Changes to an antibody Fv against the exodeoxyribonuclease 7 small subunit

Target, the exodeoxyribonuclease 7 small subunit from Eubacteriales (possibly one domain of it): MNKKLTFEQADAKLDEVVAKLENSQLPLKESVDCYTEACELLAFCMQELSESKGKIEDINTKLNNICNTDGDE

Starting Fv, with the heavy and light chains each numbered sequentially: VH: QITLKESGPTLVKPTQTLTLTCTFSGFSLRTDGVGVSWIRQPPGKALEWLASIWSDDSKGNNPSLKSRLTVTKDTSKNQVVLTMTNMDPVDTATYYCAKARLFGGQTATFRVWGQGTLVTVSS VL: DIQMTQSPSSLSTSVGDRVTITCRASQGDDYDVAWYQQKPGKAPKLLIYATSLLQSGVASRFSGSGSGTDFTFTISSLQPEDVATYFCQQGDKYTSTFGQGTKLEIK

Modelled complex:
């Protein structure tokens, strides 16, 4: 199925790839591809977290505005 | 440094079988999630994916051409071979091979491409 | 079978302009899309993978976004070297589909 990865899927795959790099004696060419995959999965996870943080910050801003409006009585 | 090069005939006659070889260097077809794919492009037209073969021996073929296509690999020689039967003038195109990778083991992209070889199908 | 439809088919614009190209999947939900650049006489080059992630060595003026079946590729400020045909693509281990391409020219 050619669907976009979820954060949880990417995180699980990242753990798998890191474990392979730590516990296996891969030839150099294979290690480079594994390392590249780990870097790309990390970039994906970091971008997903950054988008989630932005949403939380937006919610906090709206809540603060509501509280300030109520306190201006 | 990753390179791929397509080799084979540049002129074939209608009904003949085309055999193209992709010879690559700088990566291993033993690495999980790595493959080689074939893509063609008729002059001035869109890219059309043909076939992929992966390190775990799984394969994909374009369903509109499936019965005409065979892809095989020799991992020790860093080669992948495409065979396409019953060639027709509409199959005239530049044929590329490319290093493919599965992102997260799921989605395929074509990361590094060969220069391509023009195959003309003509009487 | 999934078809990927790009819009527009061709585009002529000025250096420094913002360029937007769209790609739509014919069915399904939540695809992952890649974008490729092909200059005349050259092989395609991957720019964007996983819908929005920039391939290593690709300029930051290129970006991608989208979700579901609708995807967008953007050049924030068009440069002369960006004259090319652009393709979207989706695929997995067993199948892959390219859009029909968008030819970008400078006025």
């Amino acid at each position: 199925m050619n669907k976009k990865l979820t954060f949880e899927q990417a995180d699980a795959k990242l753990d798998e790839v890191v474990a392979k790099l730590e516990n296996s004696q891969l030839p150099l060419k294979e290690s480079v591809d594994c390392y590249t995959e780990a870097c790309e999965l990390l970039a994906f996870c970091m971008q997903e977290l950054s988008e989630s943080k932005g949403k939380i910050e937006d919610i906090n801003t709206k809540l603060n505005n509501i509280c300030n409006t109520d306190g201006d009585e | 440094q990753i390179t791929l090069k397509e080799s084979g005939p540049t002129l074939v006659k209608p009904t003949q079988t085309l055999t193209l070889t992709c010879t690559f260097s700088g990566f291993s077809l033993r690495t999980d999630g790595v493959g080689v794919s074939w893509i063609r492009q008729p002059p001035g037209k869109a890219l059309e994916w043909l076939a992929s073969i992966w390190s775990d021996d799984s394969k994909g073929n374009n369903p509109s051409l499936k019965s005409r296509l065979t892809v095989t690999k020799d991992t020790s020689k860093n080669q992948v071979v495409l065979t396409m039967t019953n060639m027709d003038p509409v199959d005239t195109a530049t044929y590329y091979c490319a290093k493919a990778r599965l992102f997260g083991g799921q989605t395929a992209t074509f990361r590094v491409w060969g220069q391509g070889t023009l195959v003309t199908v003509s009487s | 079978d999934i078809q990927m439809t790009q819009s527009p088919s061709s585009l002529s614009t000025s250096v420094g302009d913002r360029v937007t190209i769209t790609c739509r999947a014919s069915q399904g939900d939540d695809y992952d899309v890649a974008w490729y650049q092909q200059k005349p006489g050259k092989a395609p080059k991957l720019l964007i993978y996983a819908t929005s992630l920039l391939q290593s060595g690709v300029a930051s003026r290129f970006s991608g976004s989208g979700s579901g079946t609708d995807f967008t590729f953007t050049i924030s400020s068009l440069q002369p070297e960006d004259v090319a045909t652009y393709f979207c693509q989706q695929g997995d281990k067993y199948t892959s589909t390219f859009g029909q391409g968008t030819k970008l020219e400078i006025k």

Every structure and outcome here comes from a prediction of the interface, and none from a measurement.

1. Heavy phenylalanine 103 to tryptophan, with heavy glutamine 106 to phenylalanine, is disfavored by the calculation. Heavy Trp103 covers the same target patch as the smaller ring (Leu5, Glu40, Leu41 and Phe44), so its bulk finds no new partner. Heavy Phe106 rests against target Lys3 and Leu5 but cannot make glutamine's hydrogen bond to the Lys3 backbone. Salt bridges from heavy Asp32 to target Lys13 and from heavy Arg101 to target Glu37 also go, perhaps outweighing a new hydrogen bond from heavy Thr107 to target Asn2. The starting design remains the baseline.

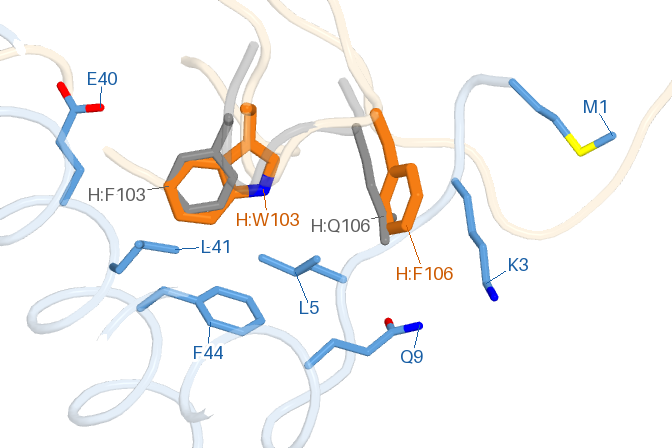
Heavy phenylalanine 103 to tryptophan and glutamine 106 to phenylalanine, old side chains gray and new orange, with target residues including Lys3, Leu5 and Phe44 in blue. Dashes in these pictures mark polar contacts in a single prediction; the text counts only contacts that most of the models share.

2. For heavy threonine 31 to lysine plus heavy phenylalanine 103 to glutamate, the predicted effect is strongly negative. The mutant cannot be placed reliably, so only the old contacts offer clues. Lysine looks compatible with target Glu30 and Asp33, but glutamate would bring a negative charge to a largely hydrophobic patch beside target Glu40. That is the likelier problem, though the pair is not separated.

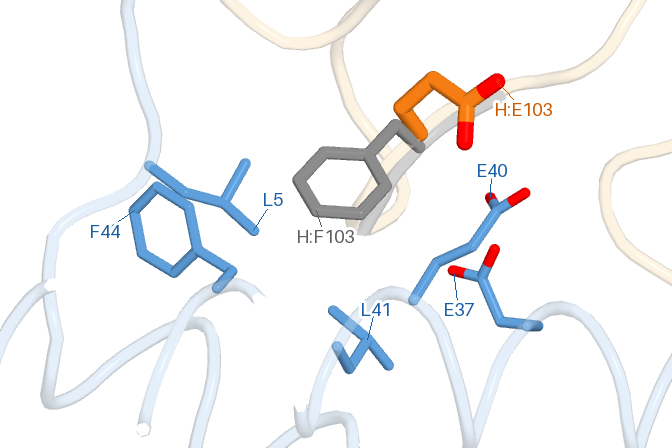
Heavy phenylalanine 103 to glutamate, overlaid on the baseline pose near target Leu5, Glu40, Leu41 and Phe44.

3. Heavy glycine 26 to alanine and heavy threonine 31 to tyrosine give a mutant expected to be a stronger binder. Heavy position 26 only grazes target Lys29 either way. Heavy Tyr31 keeps threonine's contacts with target Glu30 and Asp33, reaches Cys34 and hydrogen bonds to Glu37, so its long ring and hydroxyl plausibly account for the gain. Heavy Arg101 trades its salt bridge with target Glu37 for one with Asp33, heavy Gly104 lets go of Glu37, and heavy Asp32 no longer sits close to the like charge of target Glu16. This mutant becomes the baseline.

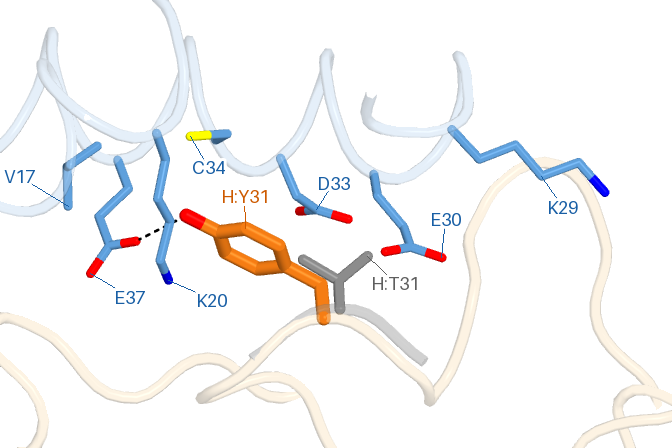
Heavy threonine 31 to tyrosine, with target Glu30, Asp33, Cys34 and Glu37.

4. Light glutamine 55 to proline with light aspartate 92 to threonine is heavily disfavored by the calculation, and no dependable pose emerges. In the baseline, light Asp92 lies against target Met1 and Asn2 and hydrogen bonds to the Met1 backbone, while light Gln55 just brushes target Glu40. Threonine may loosen the hold on the target's N-terminus, or proline may distort CDR-L2.

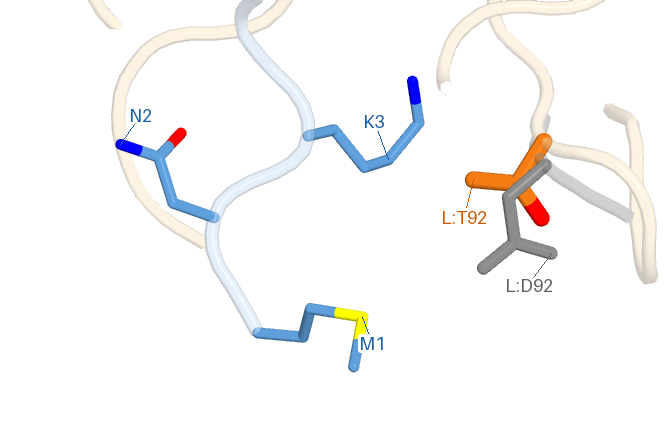
Light aspartate 92 to threonine, beside target Met1, Asn2 and Lys3.

5. With heavy arginine 101 to asparagine and light leucine 53 to tyrosine, the Fv is expected to be a much weaker binder. Its placement is uncertain, but a short, neutral asparagine cannot replace arginine's salt bridges to target Asp33 and Glu40. Tyrosine may also be too large for leucine's spot against target Ala43, Phe44 and Gln47.

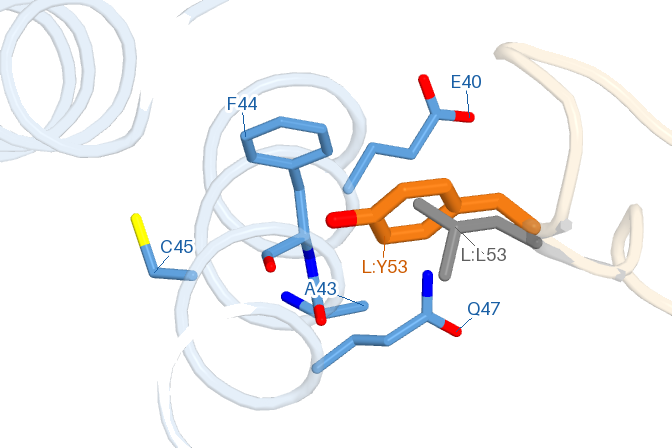
Light leucine 53 to tyrosine, superimposed on the baseline pose by target Ala43, Phe44 and Gln47.

6. The predicted effect of heavy alanine 26 to aspartate plus heavy phenylalanine 27 to tryptophan is about neutral. Both positions only skim target Lys29 before and after, which suggests a tolerant edge of the interface. Added packing by heavy Arg30 on target Glu30 and heavy Tyr31 on target Glu37 brings no clear benefit, and neither change is kept.

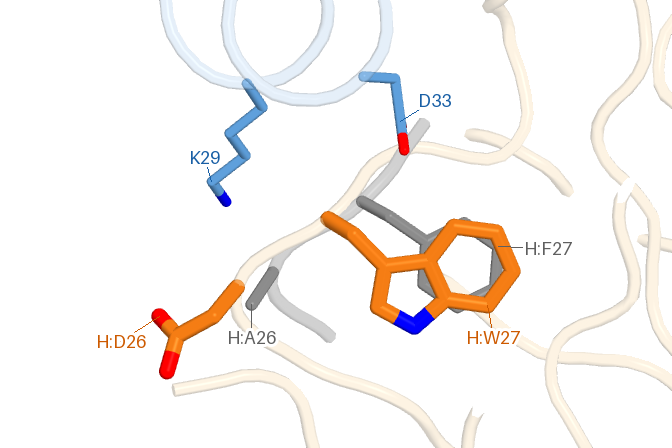
Heavy alanine 26 to aspartate and phenylalanine 27 to tryptophan, with target Lys29 and Asp33.

7. Heavy tyrosine 31 to threonine, paired with heavy glutamine 106 to phenylalanine, has a negative predicted effect. Heavy Thr31 retains only target Glu30, giving up Asp33, Cys34 and the hydrogen bond to Glu37. Heavy Arg101 and Gly104 return to target Glu37, and heavy Phe106 touches target Gln9 as well as Leu5, apparently without compensating. Heavy Phe106 also appears in mutant 1, so either change could be responsible.

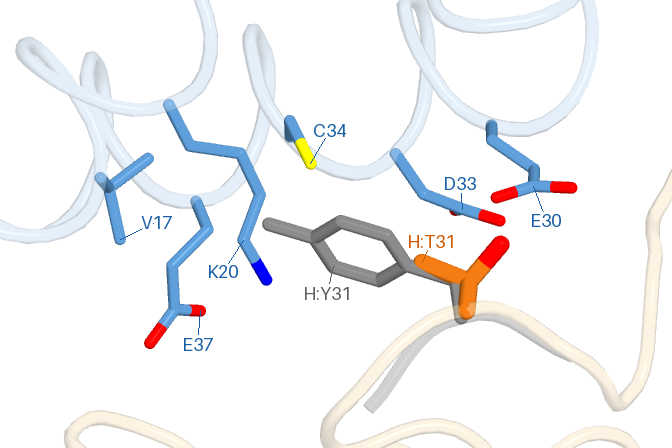
Heavy tyrosine 31 to threonine, facing target Glu30, Asp33, Cys34 and Glu37.

8. Changing heavy phenylalanine 27 to tyrosine and heavy lysine 99 to tyrosine is expected to give a weaker binder. Heavy position 27 stays peripheral. At heavy position 99, the salt bridge to target Asp33 becomes a hydrogen bond, suggesting that this carboxylate prefers a charged partner to a neutral hydroxyl.

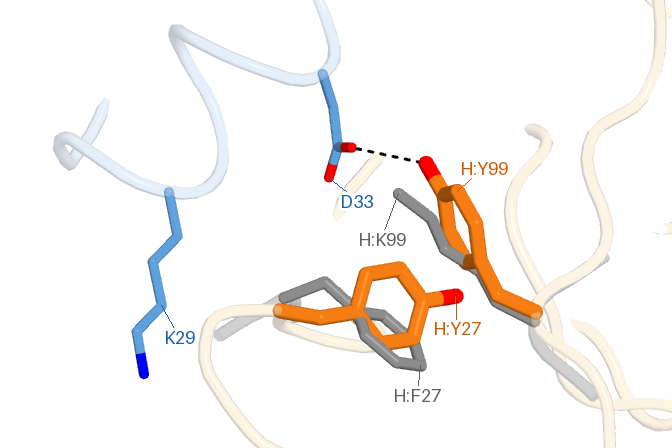
Heavy phenylalanine 27 to tyrosine and lysine 99 to tyrosine, near target Lys29 and Asp33.

9. Light leucine 53 to phenylalanine together with light glutamine 90 to arginine is disfavored by the calculation. The ring meets target Ala43, Phe44 and Gln47 just as leucine does. Light Arg90 loses glutamine's hydrogen bond to target Asn2 and makes only glancing contact, so the mutant seems to give up a well-matched amide for nothing in return.

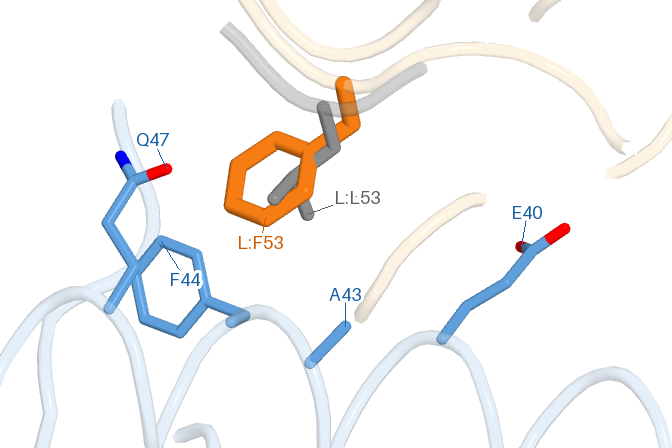
Light leucine 53 to phenylalanine, with target Glu40, Ala43, Phe44 and Gln47.

10. Heavy aspartate 32 to serine together with light aspartate 32 to leucine is favored by the calculation. Heavy Asp32 is only marginally in touch with target Lys13 and Lys20, and serine has no persistent contact. Light Leu32 keeps the backbone hydrogen bond to target Asn2 and the packing against Lys4. Heavy Thr107 gains a hydrogen bond to target Asn2, while heavy Phe103 and Gln106 leave target Leu5. These contacts do not clearly explain the gain. Shedding negative charge may help against an acidic target, and leucine may suit the aliphatic stem of target Lys4. Both changes enter the baseline.

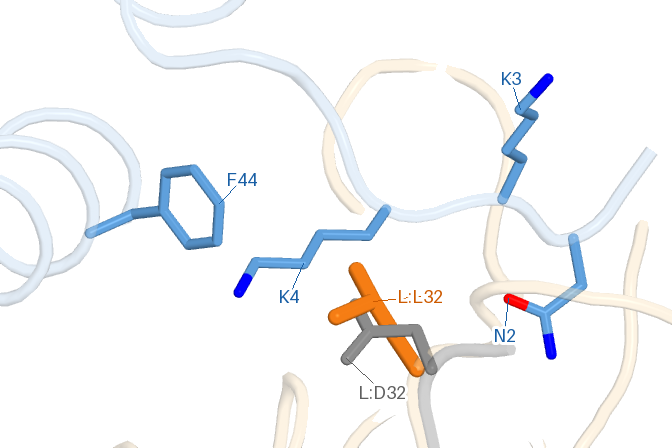
Light aspartate 32 to leucine, among target Asn2, Lys3, Lys4 and Phe44.

11. For heavy tyrosine 31 to threonine with heavy glycine 104 to leucine, the predicted effect is sharply negative, and the model finds no trustworthy pose. The tyrosine that spans target Glu30 to Glu37 is gone. In the baseline, heavy Gly104 hydrogen bonds through its backbone to target Lys13, and adding a side chain could crowd that approach or reshape CDR-H3.

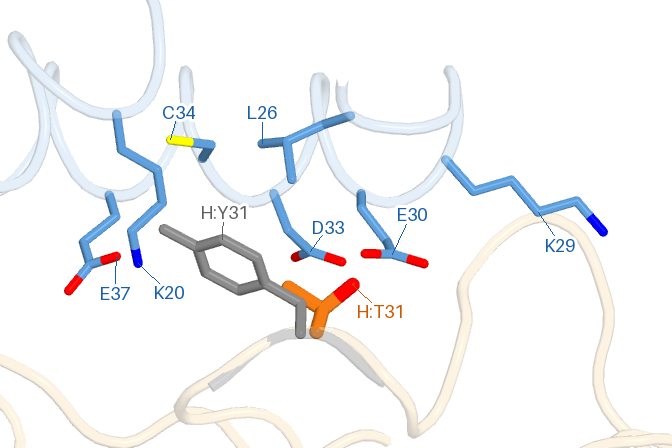
Heavy tyrosine 31 to threonine, placed on the baseline pose near target Glu30, Asp33, Cys34 and Glu37.

12. A mutant carrying heavy threonine 107 to glutamine and light leucine 53 to phenylalanine is expected to be a weaker binder. Heavy Gln107 still touches target Asn2 but loses the hydrogen bond, perhaps because it is too long. Light Phe53 again adds no partner. Heavy Phe103 also slips off target Leu41, although heavy Gln106 recovers target Leu5 and the Lys3 backbone.

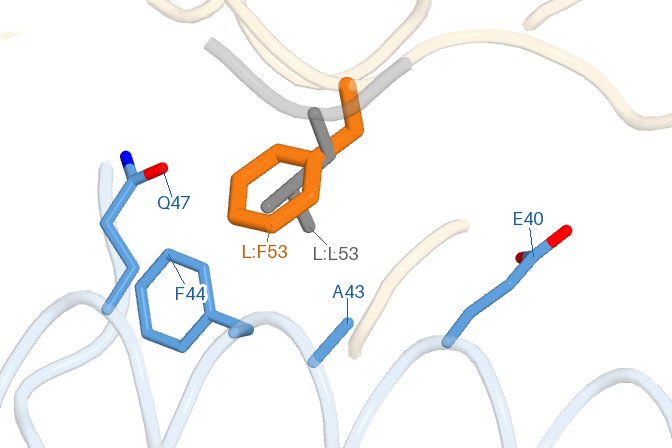
Light leucine 53 to phenylalanine, alongside target Ala43, Phe44 and Gln47.

13. Heavy tyrosine 31 to threonine plus light leucine 32 to tyrosine is strongly disfavored by the calculation. Light Tyr32 keeps leucine's contacts and adds target Lys3, Phe44 and a hydrogen bond to the Leu5 backbone, and light Asp29 forms a salt bridge with target Lys3. Heavy Thr31, however, loses target Cys34 and Glu37. That loss may dominate, but the contacts alone do not explain so large a drop.

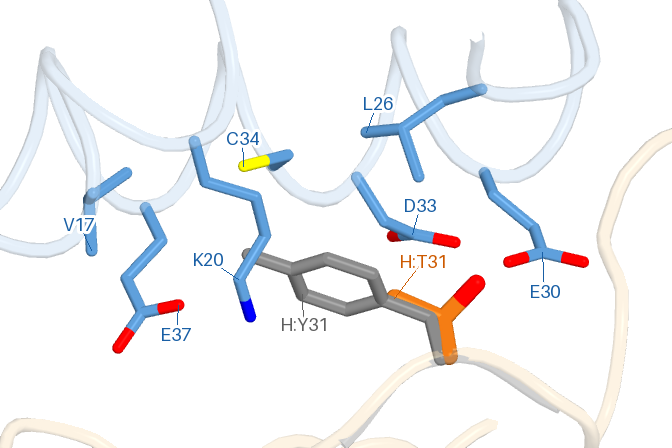
Heavy tyrosine 31 to threonine, shown with target Glu30, Asp33, Cys34 and Glu37.

14. Combining heavy threonine 107 to tyrosine with light leucine 32 to isoleucine has a large negative predicted effect. Heavy Tyr107 lies along target Asn2 to Leu5 and hydrogen bonds to the backbone of Lys3, Lys4 and Leu5. Yet both changed positions lose their hydrogen bonds to target Asn2, light Ile32 scarcely reaches target Lys4, and light Asp92 leaves target Met1 and Asn2. The tyrosine may draw this loop away from the light chain, or beta-branched isoleucine may fit poorly.

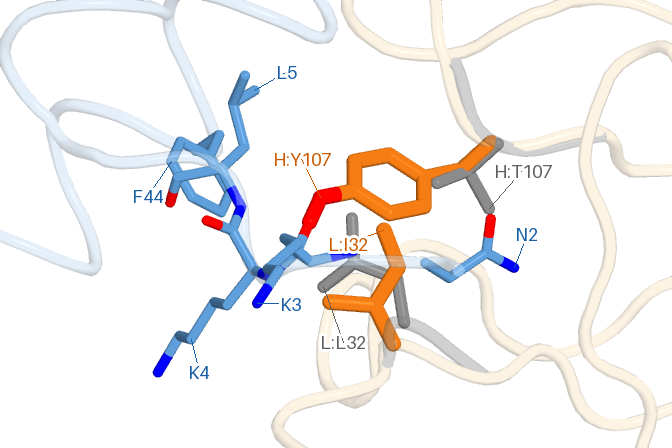
Heavy threonine 107 to tyrosine and light leucine 32 to isoleucine, with target Asn2 through Leu5 and Phe44.

15. Light glycine 91 to isoleucine and light aspartate 92 to lysine are expected to make a far weaker binder, with no well-defined pose. In the baseline, light Gly91 sits at the fringe of target Asn2, and light Asp92 rests on target Met1 and Asn2. Added bulk could crowd this corner, and a positive charge could be repelled by the target's lysine-rich N-terminus.

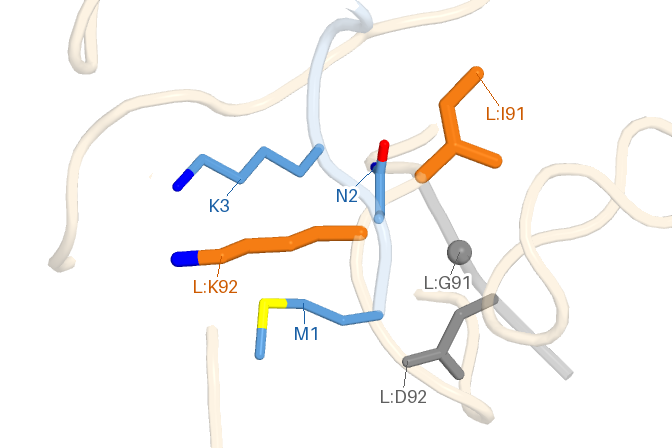
Light glycine 91 to isoleucine and aspartate 92 to lysine, overlaid on the baseline pose by target Met1, Asn2 and Lys3.

16. Heavy arginine 30 to leucine with heavy lysine 99 to glutamate is greatly disfavored by the calculation, which cannot settle on a complex. Heavy Arg30 has only a faint contact with target Glu30, whereas heavy Lys99 forms a salt bridge with target Asp33. Turning that attraction into repulsion is the more probable cause, consistent with mutant 8.

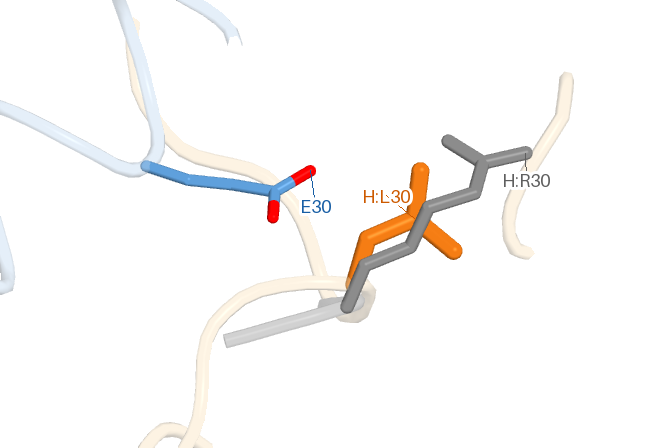
Heavy arginine 30 to leucine, set on the baseline pose beside target Glu30.

The best design overall is mutant 10, which carries heavy glycine 26 to alanine, heavy threonine 31 to tyrosine, heavy aspartate 32 to serine and light aspartate 32 to leucine. It is expected to be a stronger binder than the start, and its interface is predicted with moderate confidence.

Its sequence: VH: QITLKESGPTLVKPTQTLTLTCTFSAFSLRYSGVGVSWIRQPPGKALEWLASIWSDDSKGNNPSLKSRLTVTKDTSKNQVVLTMTNMDPVDTATYYCAKARLFGGQTATFRVWGQGTLVTVSS VL: DIQMTQSPSSLSTSVGDRVTITCRASQGDDYLVAWYQQKPGKAPKLLIYATSLLQSGVASRFSGSGSGTDFTFTISSLQPEDVATYFCQQGDKYTSTFGQGTKLEIK

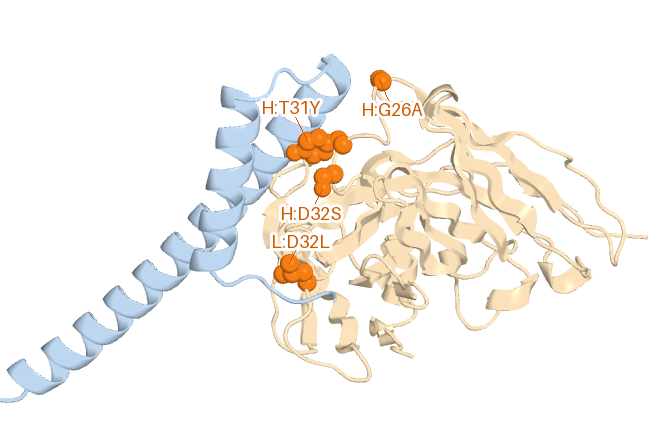
The whole final complex, with the target pale blue, the Fv pale orange and the side chains that differ from the start as orange spheres.

What does this target want from a binder? All changes come in pairs, so preferences at single positions are inferences. Along the target's acidic helix face, the predictions favor positive charge: heavy Lys99 and Arg101 at target Asp33, and heavy Arg111 at target Glu40. They also favor tyrosine at heavy position 31, where the ring lies along the helix and the hydroxyl can reach target Glu37. Farther along, they favor keeping hydrophobic side chains at their original size, with heavy Phe103 on target Leu41 and Phe44, and light Leu53 on target Ala43, Phe44 and Gln47.

At the target's N-terminal loop, the predictions favor neutral hydrogen-bonding partners for Asn2 (heavy Thr107 and light Gln90), light Asp92 beside Met1, and light Leu32 against Lys4, whose backbone pairs with that of light Asp30. They disfavor mutants that remove the positive charge at heavy 99 or 101, put an acid at heavy 103, enlarge heavy 103, 106 or 107 or light 53, or add bulk at heavy Gly104 or light Gly91. Extra contacts with the loop bring no predicted benefit when the hold on target Asn2 or Glu37 is lost along the way.